The starting design was an antibody Fv set against a glyoxalase from Devosia ginsengisoli, with loops from both its heavy chain (HC) and light chain (LC) resting on a patch of helices, loops and strand. Nothing was measured at the bench, and every structure and outcome here was computed.

Target sequence: MQTSSLYPLIQVGDVEATARFYETTLGFTRIFSSDWYVQLRAASEHPFEIALIDQDHDSIPEPARGPSRNVILSFYVEDAAAEYARLSDGALAIAQPLRDEVFGQRHFIAADPNGILLDIITPIEPDPEWLAANSA

Starting design: VH: QVQLVQSGAEVKKPGASVKVSCKASGYTSPYNIINWVRQAPGQGLEWMGNIYTQFDKTNYNEKFKNRVTMTRDTSTSTVYMELSSLRSEDTAVYYCARQFVYEFDYWGQGTLVTVSS VL: DIVMTQSPDSLAVSLGERATINCKSSQSLAGEYNNNNLLTWYQQKPGQPPKLLIYWASSRASGVPDRFSGSGSGTDFTLTISSLQAEDVAVYYCQNIVKRPFTFGGGTKVEIK

Predicted structure:
Amino acid sequence: MQTSSLYPLIQVGDVEATARFYETTLGFTRIFSSDWYVQLRAASEHPFEIALIDQDHDSIPEPARGPSRNVILSFYVEDAAAEYARLSDGALAIAQPLRDEVFGQRHFIAADPNGILLDIITPIEPDPEWLAANSA
Amino acid sequence: QVQLVQSGAEVKKPGASVKVSCKASGYTSPYNIINWVRQAPGQGLEWMGNIYTQFDKTNYNEKFKNRVTMTRDTSTSTVYMELSSLRSEDTAVYYCARQFVYEFDYWGQGTLVTVSS
Amino acid sequence: DIVMTQSPDSLAVSLGERATINCKSSQSLAGEYNNNNLLTWYQQKPGQPPKLLIYWASSRASGVPDRFSGSGSGTDFTLTISSLQAEDVAVYYCQNIVKRPFTFGGGTKVEIK
């Protein structure tokens, strides 16, 4: 299967409000917008996109209607600590504060207004003991 | 349609505690942030803190940090605000409000707490 | 804490005339992106909870009449009622939603002159 584009489509309760969250908080821009669907482009030189759809829209098969759940959107950023300092004392829900992982991530985890997790990551050197154990 | 229904009015003595409930109904999203705001008689609005219902995470206004506890019961869609070591200046109407994105779009009816000797 | 200062404390306006309420913050409420300002206006009538009126400084909430408008940016914001109606008699509050604690202005009582 040859694919010319790929993006997650997230089912949400309020498309306009969710779109404005991504624009205001994470610097996304709209590339298409309607009352039930919005396409967003990330603040990136690459064409990374997500889309938002009204969770009850009739283009969704009826048994699958409802809010999207158990999804993590992962963002590699230049300085996760700087983003944390900027965002952690405001209206953004912080599910996990900034920390370093043995497998080579400095990151924090936030949530959008719908409960979708936002993992904001800067790569760091993995713990040498962990790396040795996982290269064997 | 979203509704927030709070527990009834309370009269307390100084030094006691009060626990106010806020039950959500008609909700279309499982993820809410519930804020607590109080208003003393004839006074303005004062933000006390919030609770993230999906994570059981709380943020308190530092003014109340050692006296306020916010909790949730997901099985009943209810959040609670408990204020301890009550003083006469804690006499107020206590509101719960849903936060969606950045605005408090739905408010409970308010709970009057009167603290008197 | 961000201090929110409203002026005037009270305002008497004739029916059909313009009412103007000012709100000033001690720190900028501008978001980093798209010039969004994270300021909210509420209307509160006697014996009722506050009601959402304006969000992001200038966006009207659902069901709010066109006579209500919000403007301003950074630290200086205005709520305007272009033609005051009898049902607009209330106390109006601005709120910072940029940083916790999410502080409110002291309120502005609007009355019929």

Antibody residues carry HC or LC and are numbered sequentially along each chain; all other residues belong to the target. HC CDR3 lay against helical Ala17, Phe21, Thr24 and Thr25, while HC CDR2 covered Ala93, Ala95, Ala111 and Leu117. LC CDR1 reached Arg86, and LC CDR3 followed the stretch from Ser88 to Ala91. This design was the first baseline, the running best against which a candidate was judged.

The first candidate combined LC Asn36→Arg and LC Ser59→Phe, at positions that had only grazed Thr24 and Arg20, respectively. It was predicted to bind far worse, and the model could not place it reliably. Both side chains grew, and the arginine added positive charge near the helix bearing Arg20, but neither substitution could be blamed alone.

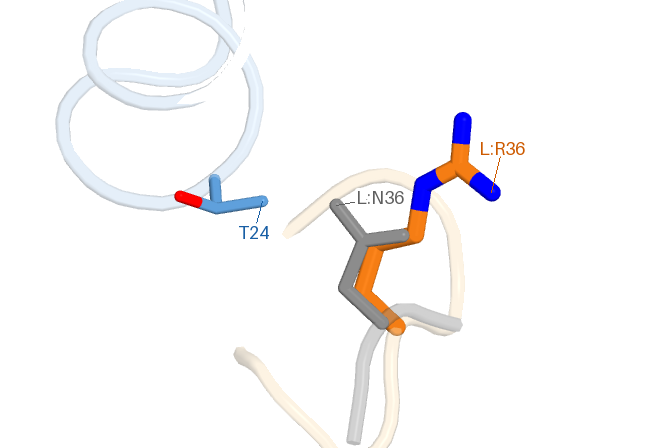
LC Asn36→Arg beside Thr24, with the old side chain in gray, the new one in orange and the target in blue. Throughout, dashed lines are the polar contacts of just the one model drawn; only those that persist from model to model count as bonds in the text.

Next came LC Ile97→Thr with LC Arg100→Phe. The isoleucine had brushed Ala91, while the arginine had hydrogen-bonded to the backbone of Ser88, Asp89 and Gly90 and packed against Asp89. Predicted affinity was much lower, with no dependable pose. A phenyl ring cannot replace arginine's side-chain hydrogen bonds, a plausible cause, although the threonine may have contributed.

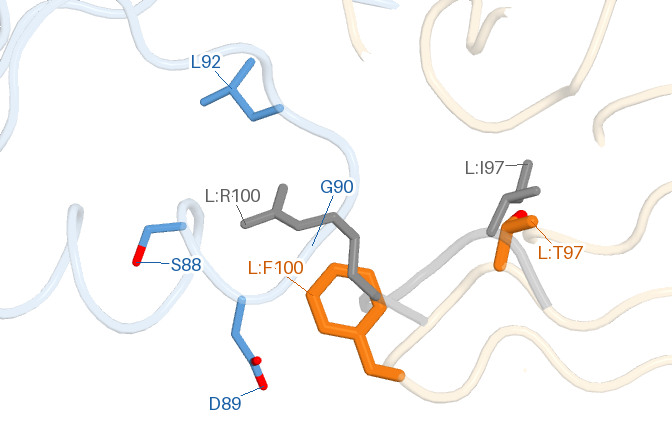
LC Arg100→Phe and LC Ile97→Thr, with Ser88, Asp89, Gly90 and Leu92.

HC Phe100→Tyr added a hydroxyl to a ring that lay against Asp14 and Ala17. This was predicted to strengthen binding and became the baseline. The tyrosine kept both contacts, and backbone hydrogen bonds appeared elsewhere, from HC Tyr52 to Leu92 and from HC Gln99 to Ala91. The benefit may therefore have come from a subtle reseating of the loops.

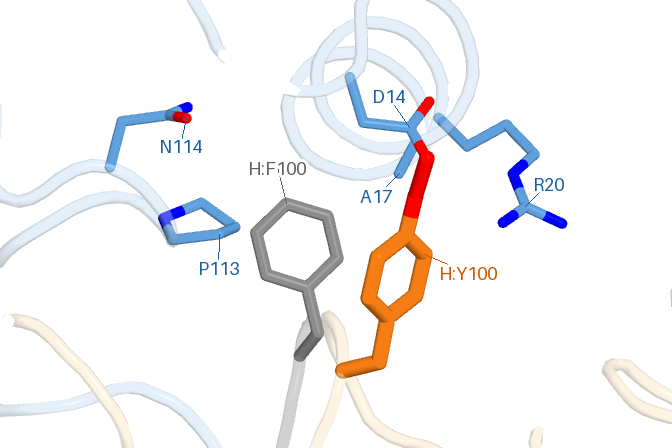
HC Phe100→Tyr among Asp14, Ala17, Arg20, Pro113 and Asn114.

LC Trp56→Arg was paired with LC Phe102→Met. The tryptophan had rested on Arg20 and Thr24, the phenylalanine on Gly90 and Ala91. Together they were predicted to diminish binding sharply, and no convincing complex emerged. Two flat packing surfaces had gone and a positive charge had been placed near Arg20; any of these could have mattered.

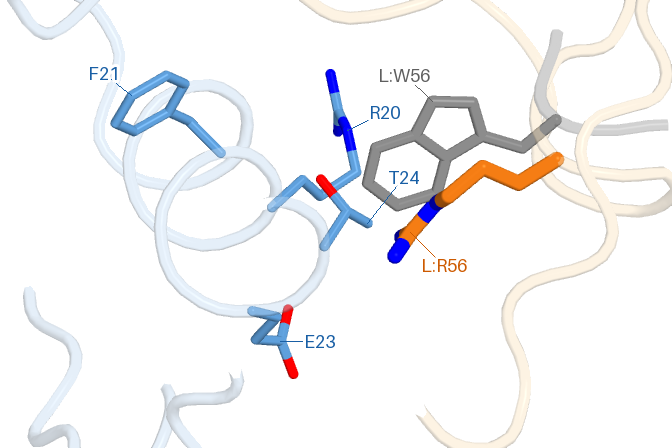
LC Trp56→Arg beside Arg20, Phe21, Glu23 and Thr24.

LC Ser59→Asp changed a residue with no consistent target contact in the baseline. Predicted affinity was essentially unchanged, so the serine stayed. The aspartate did form a salt bridge with Arg20, but an exposed ion pair may barely repay the cost of shedding water.

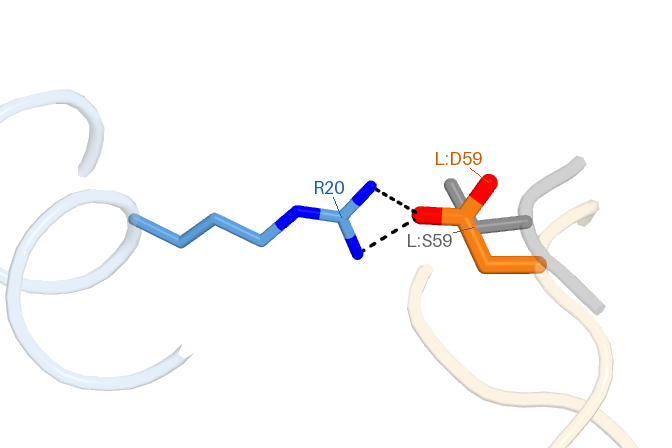
LC Ser59→Asp next to Arg20.

The following candidate carried HC Phe55→Gln and LC Asn34→Val. The phenylalanine had covered Ala95, Ala111 and Leu117, and the asparagine had skimmed Glu23 and Phe28. It was predicted to bind much worse, leaving its position uncertain. A polar amide probably suited that nonpolar patch poorly, though the valine's role was not separated.

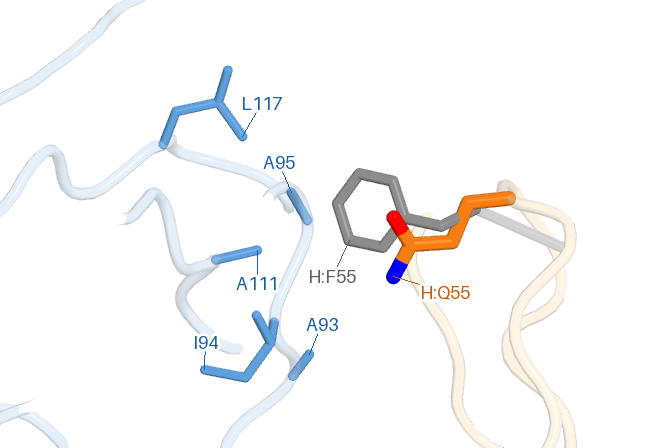
HC Phe55→Gln, overlaid on the earlier design's pose, with Ala93, Ile94, Ala95, Ala111 and Leu117.

HC Ile33→Phe enlarged a side chain that lightly touched Ala91 and Ala93. The candidate was predicted to bind about as well as the baseline and was not kept. The ring packed on Ala93, but the hydrogen bond from HC Tyr52 to Leu92 disappeared, so gain and loss may have cancelled.

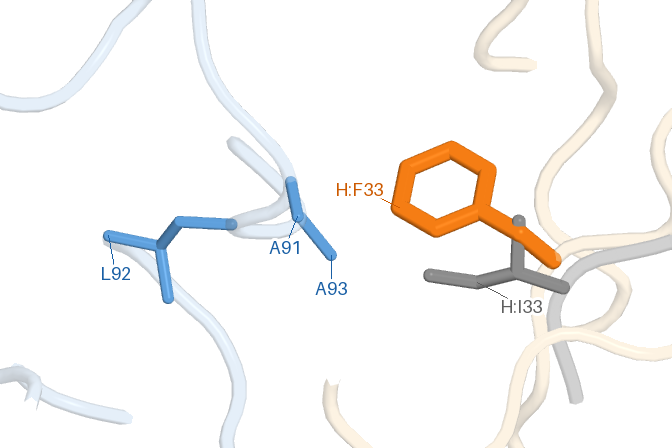
HC Ile33→Phe near Ala91, Leu92 and Ala93.

HC Phe55→Arg then came with HC Tyr100→Phe, altering the ring on Ala95, Ala111 and Leu117 and the one on Asp14 and Ala17. Predicted affinity fell steeply, and the model settled on no trustworthy pose. The starting design had docked with HC Phe100, so suspicion fell mainly on the arginine, a charge set against a nonpolar surface.

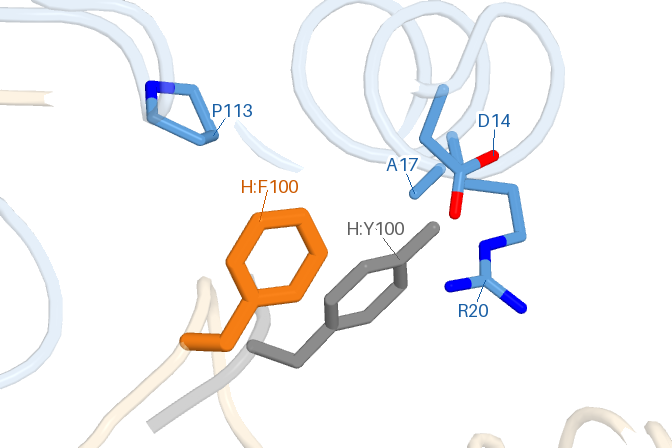
HC Tyr100→Phe with Asp14, Ala17, Arg20 and Pro113.

HC Tyr102→Ser shortened a residue that hydrogen-bonded to Thr25 and packed on Ala91. On its own, this was predicted to weaken binding greatly, and no reliable placement remained. Serine has a hydroxyl too, but presumably lacked the reach and ring surface to link the helix with the Ala91 loop.

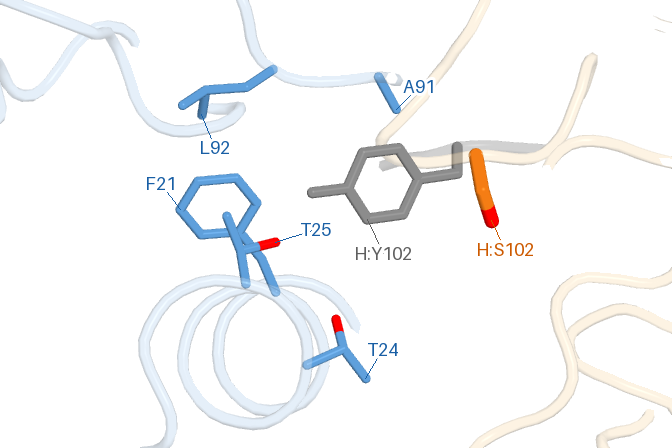
HC Tyr102→Ser amid Phe21, Thr24, Thr25, Ala91 and Leu92.

LC Tyr33→Thr replaced a ring lying across Thr25, Leu26, Gly27 and Arg86. The candidate was predicted to bind far worse and could not be docked with confidence. Threonine was probably too small to span the end of one helix and the arginine of another.

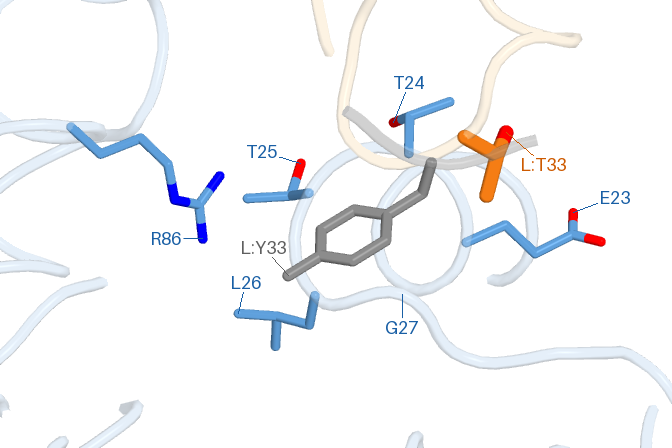
LC Tyr33→Thr with Thr25, Leu26, Gly27 and Arg86.

Another candidate joined HC Phe55→Tyr to HC Tyr100→Trp, again changing the contacts with the Ala95 patch and with Asp14 and Ala17. These were predicted to diminish binding severely, leaving no credible pose. Both residues stayed aromatic, so ring character alone was evidently insufficient. The hydroxyl may have been unwelcome, the indole too large, or both.

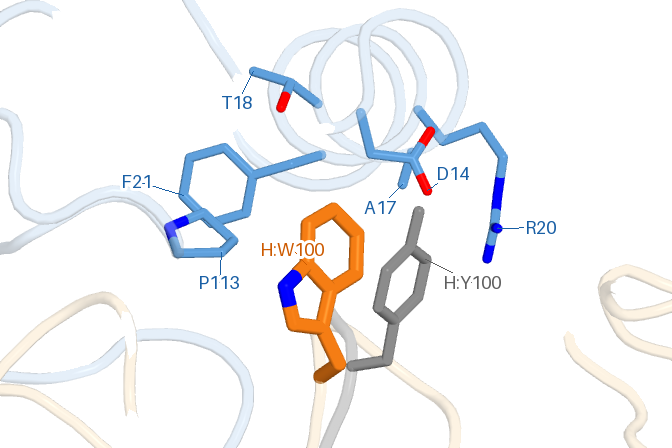
HC Tyr100→Trp near Asp14, Ala17, Arg20, Phe21 and Pro113.

HC Tyr31→Val was tried with LC Asn36→Asp. The tyrosine had packed on Asn114 and Gly115, and the asparagine by now hydrogen-bonded to Thr24. The pair was predicted to boost binding, and both were carried forward. The valine kept its predecessor's contacts and added Pro113, while the aspartate kept the hydrogen bond and also packed on Thr24. HC Pro30 met Asn114 and LC Ser59 hydrogen-bonded to Arg20, although LC Tyr55 lost its packing there. A compact branched residue may have let its loop sit closer, but the credit could not be divided.

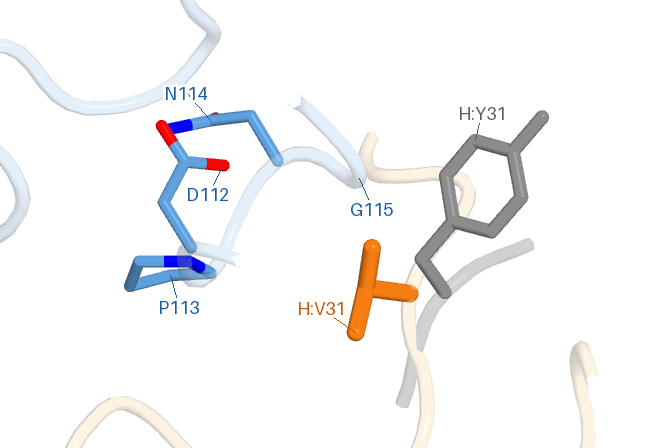
HC Tyr31→Val against Asp112, Pro113, Asn114 and Gly115.

HC Gln99→Leu accompanied LC Val98→Lys. The glutamine had hydrogen-bonded to the Ala91 backbone, and the valine had just brushed Gly90 and Ala91. Predicted affinity was higher, making this the baseline. The leucine packed on Ala91, while the lysine only grazed Asp89, Gly90 and Ala91. HC Tyr102 regained packing on Thr24, as HC Val31 left Asn114 and HC Tyr100 left Asp14. Nonpolar cover for Ala91 or positive charge near Asp89 might have helped; neither was tested alone.

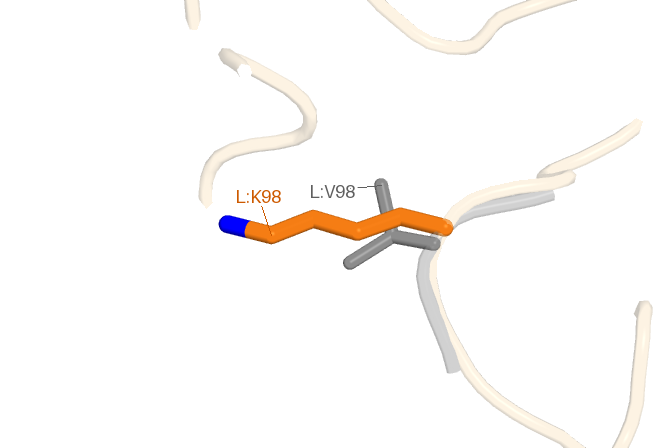
LC Val98→Lys, with no target residue near enough to be drawn.

HC Ser29→Asp came with LC Gly31→Val. The serine had hydrogen-bonded to the Pro113 backbone, and the glycine had made no lasting contact. This candidate was predicted to bind better, and both substitutions were kept. The valine packed on Thr24, whereas the aspartate only skimmed Pro113 and Asn114, and LC Glu32 stopped packing on Arg86 but retained its salt bridge. The added cover on Thr24 offered a possible reason, though the contacts suggested no benefit from the aspartate.

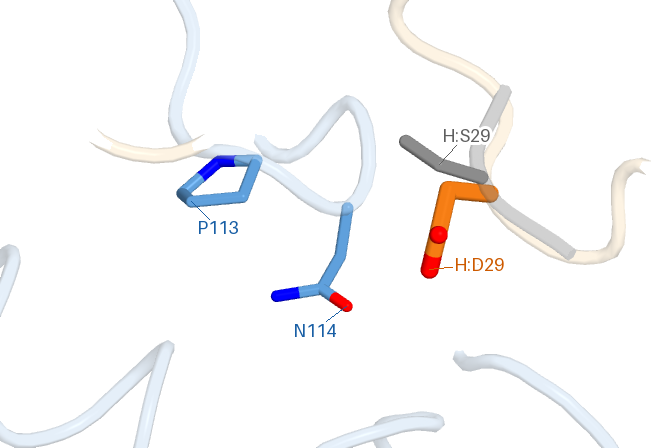
HC Ser29→Asp beside Pro113 and Asn114.

That design was the best overall, with a confidently modelled interface and a predicted affinity far above the start. It carried HC Asp29, HC Val31, HC Leu99 and HC Tyr100, together with LC Val31, LC Asp36 and LC Lys98.

Final design: VH: QVQLVQSGAEVKKPGASVKVSCKASGYTDPVNIINWVRQAPGQGLEWMGNIYTQFDKTNYNEKFKNRVTMTRDTSTSTVYMELSSLRSEDTAVYYCARLYVYEFDYWGQGTLVTVSS VL: DIVMTQSPDSLAVSLGERATINCKSSQSLAVEYNNDNLLTWYQQKPGQPPKLLIYWASSRASGVPDRFSGSGSGTDFTLTISSLQAEDVAVYYCQNIKKRPFTFGGGTKVEIK

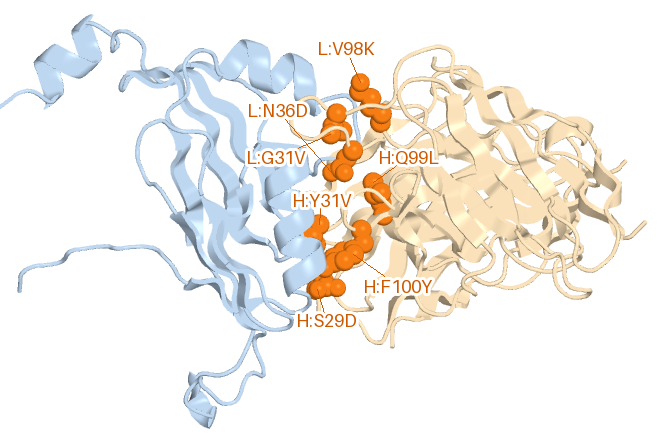
The whole final complex, with the target in pale blue, the antibody in pale orange and side chains that differ from the start as orange spheres.

For this target, the predictions favored aromatic cover over the helix from Ala17 to Thr25 and its surroundings. The clearest cases were HC Tyr102, linking Thr25 to Ala91, and LC Tyr33, spanning Thr25 to Arg86, with tyrosine also preferred at HC 100. Paired substitutions gave less direct support for keeping HC Phe55 on the nonpolar Ala95 patch, LC Trp56 on Arg20, LC Phe102 on Gly90 and Ala91, and LC Arg100 along the backbone from Ser88 to Gly90.

Around that core, the favored designs placed aliphatic side chains against Pro113, Ala91 and Thr24, and an aspartate beside Thr24, though each arrived with another substitution. The predictions argued against shrinking the central tyrosines and, more tentatively, against polar groups at HC 55, extra bulk at HC 100 and positive charge near Arg20. An added salt bridge or packing contact did not by itself ensure higher predicted affinity.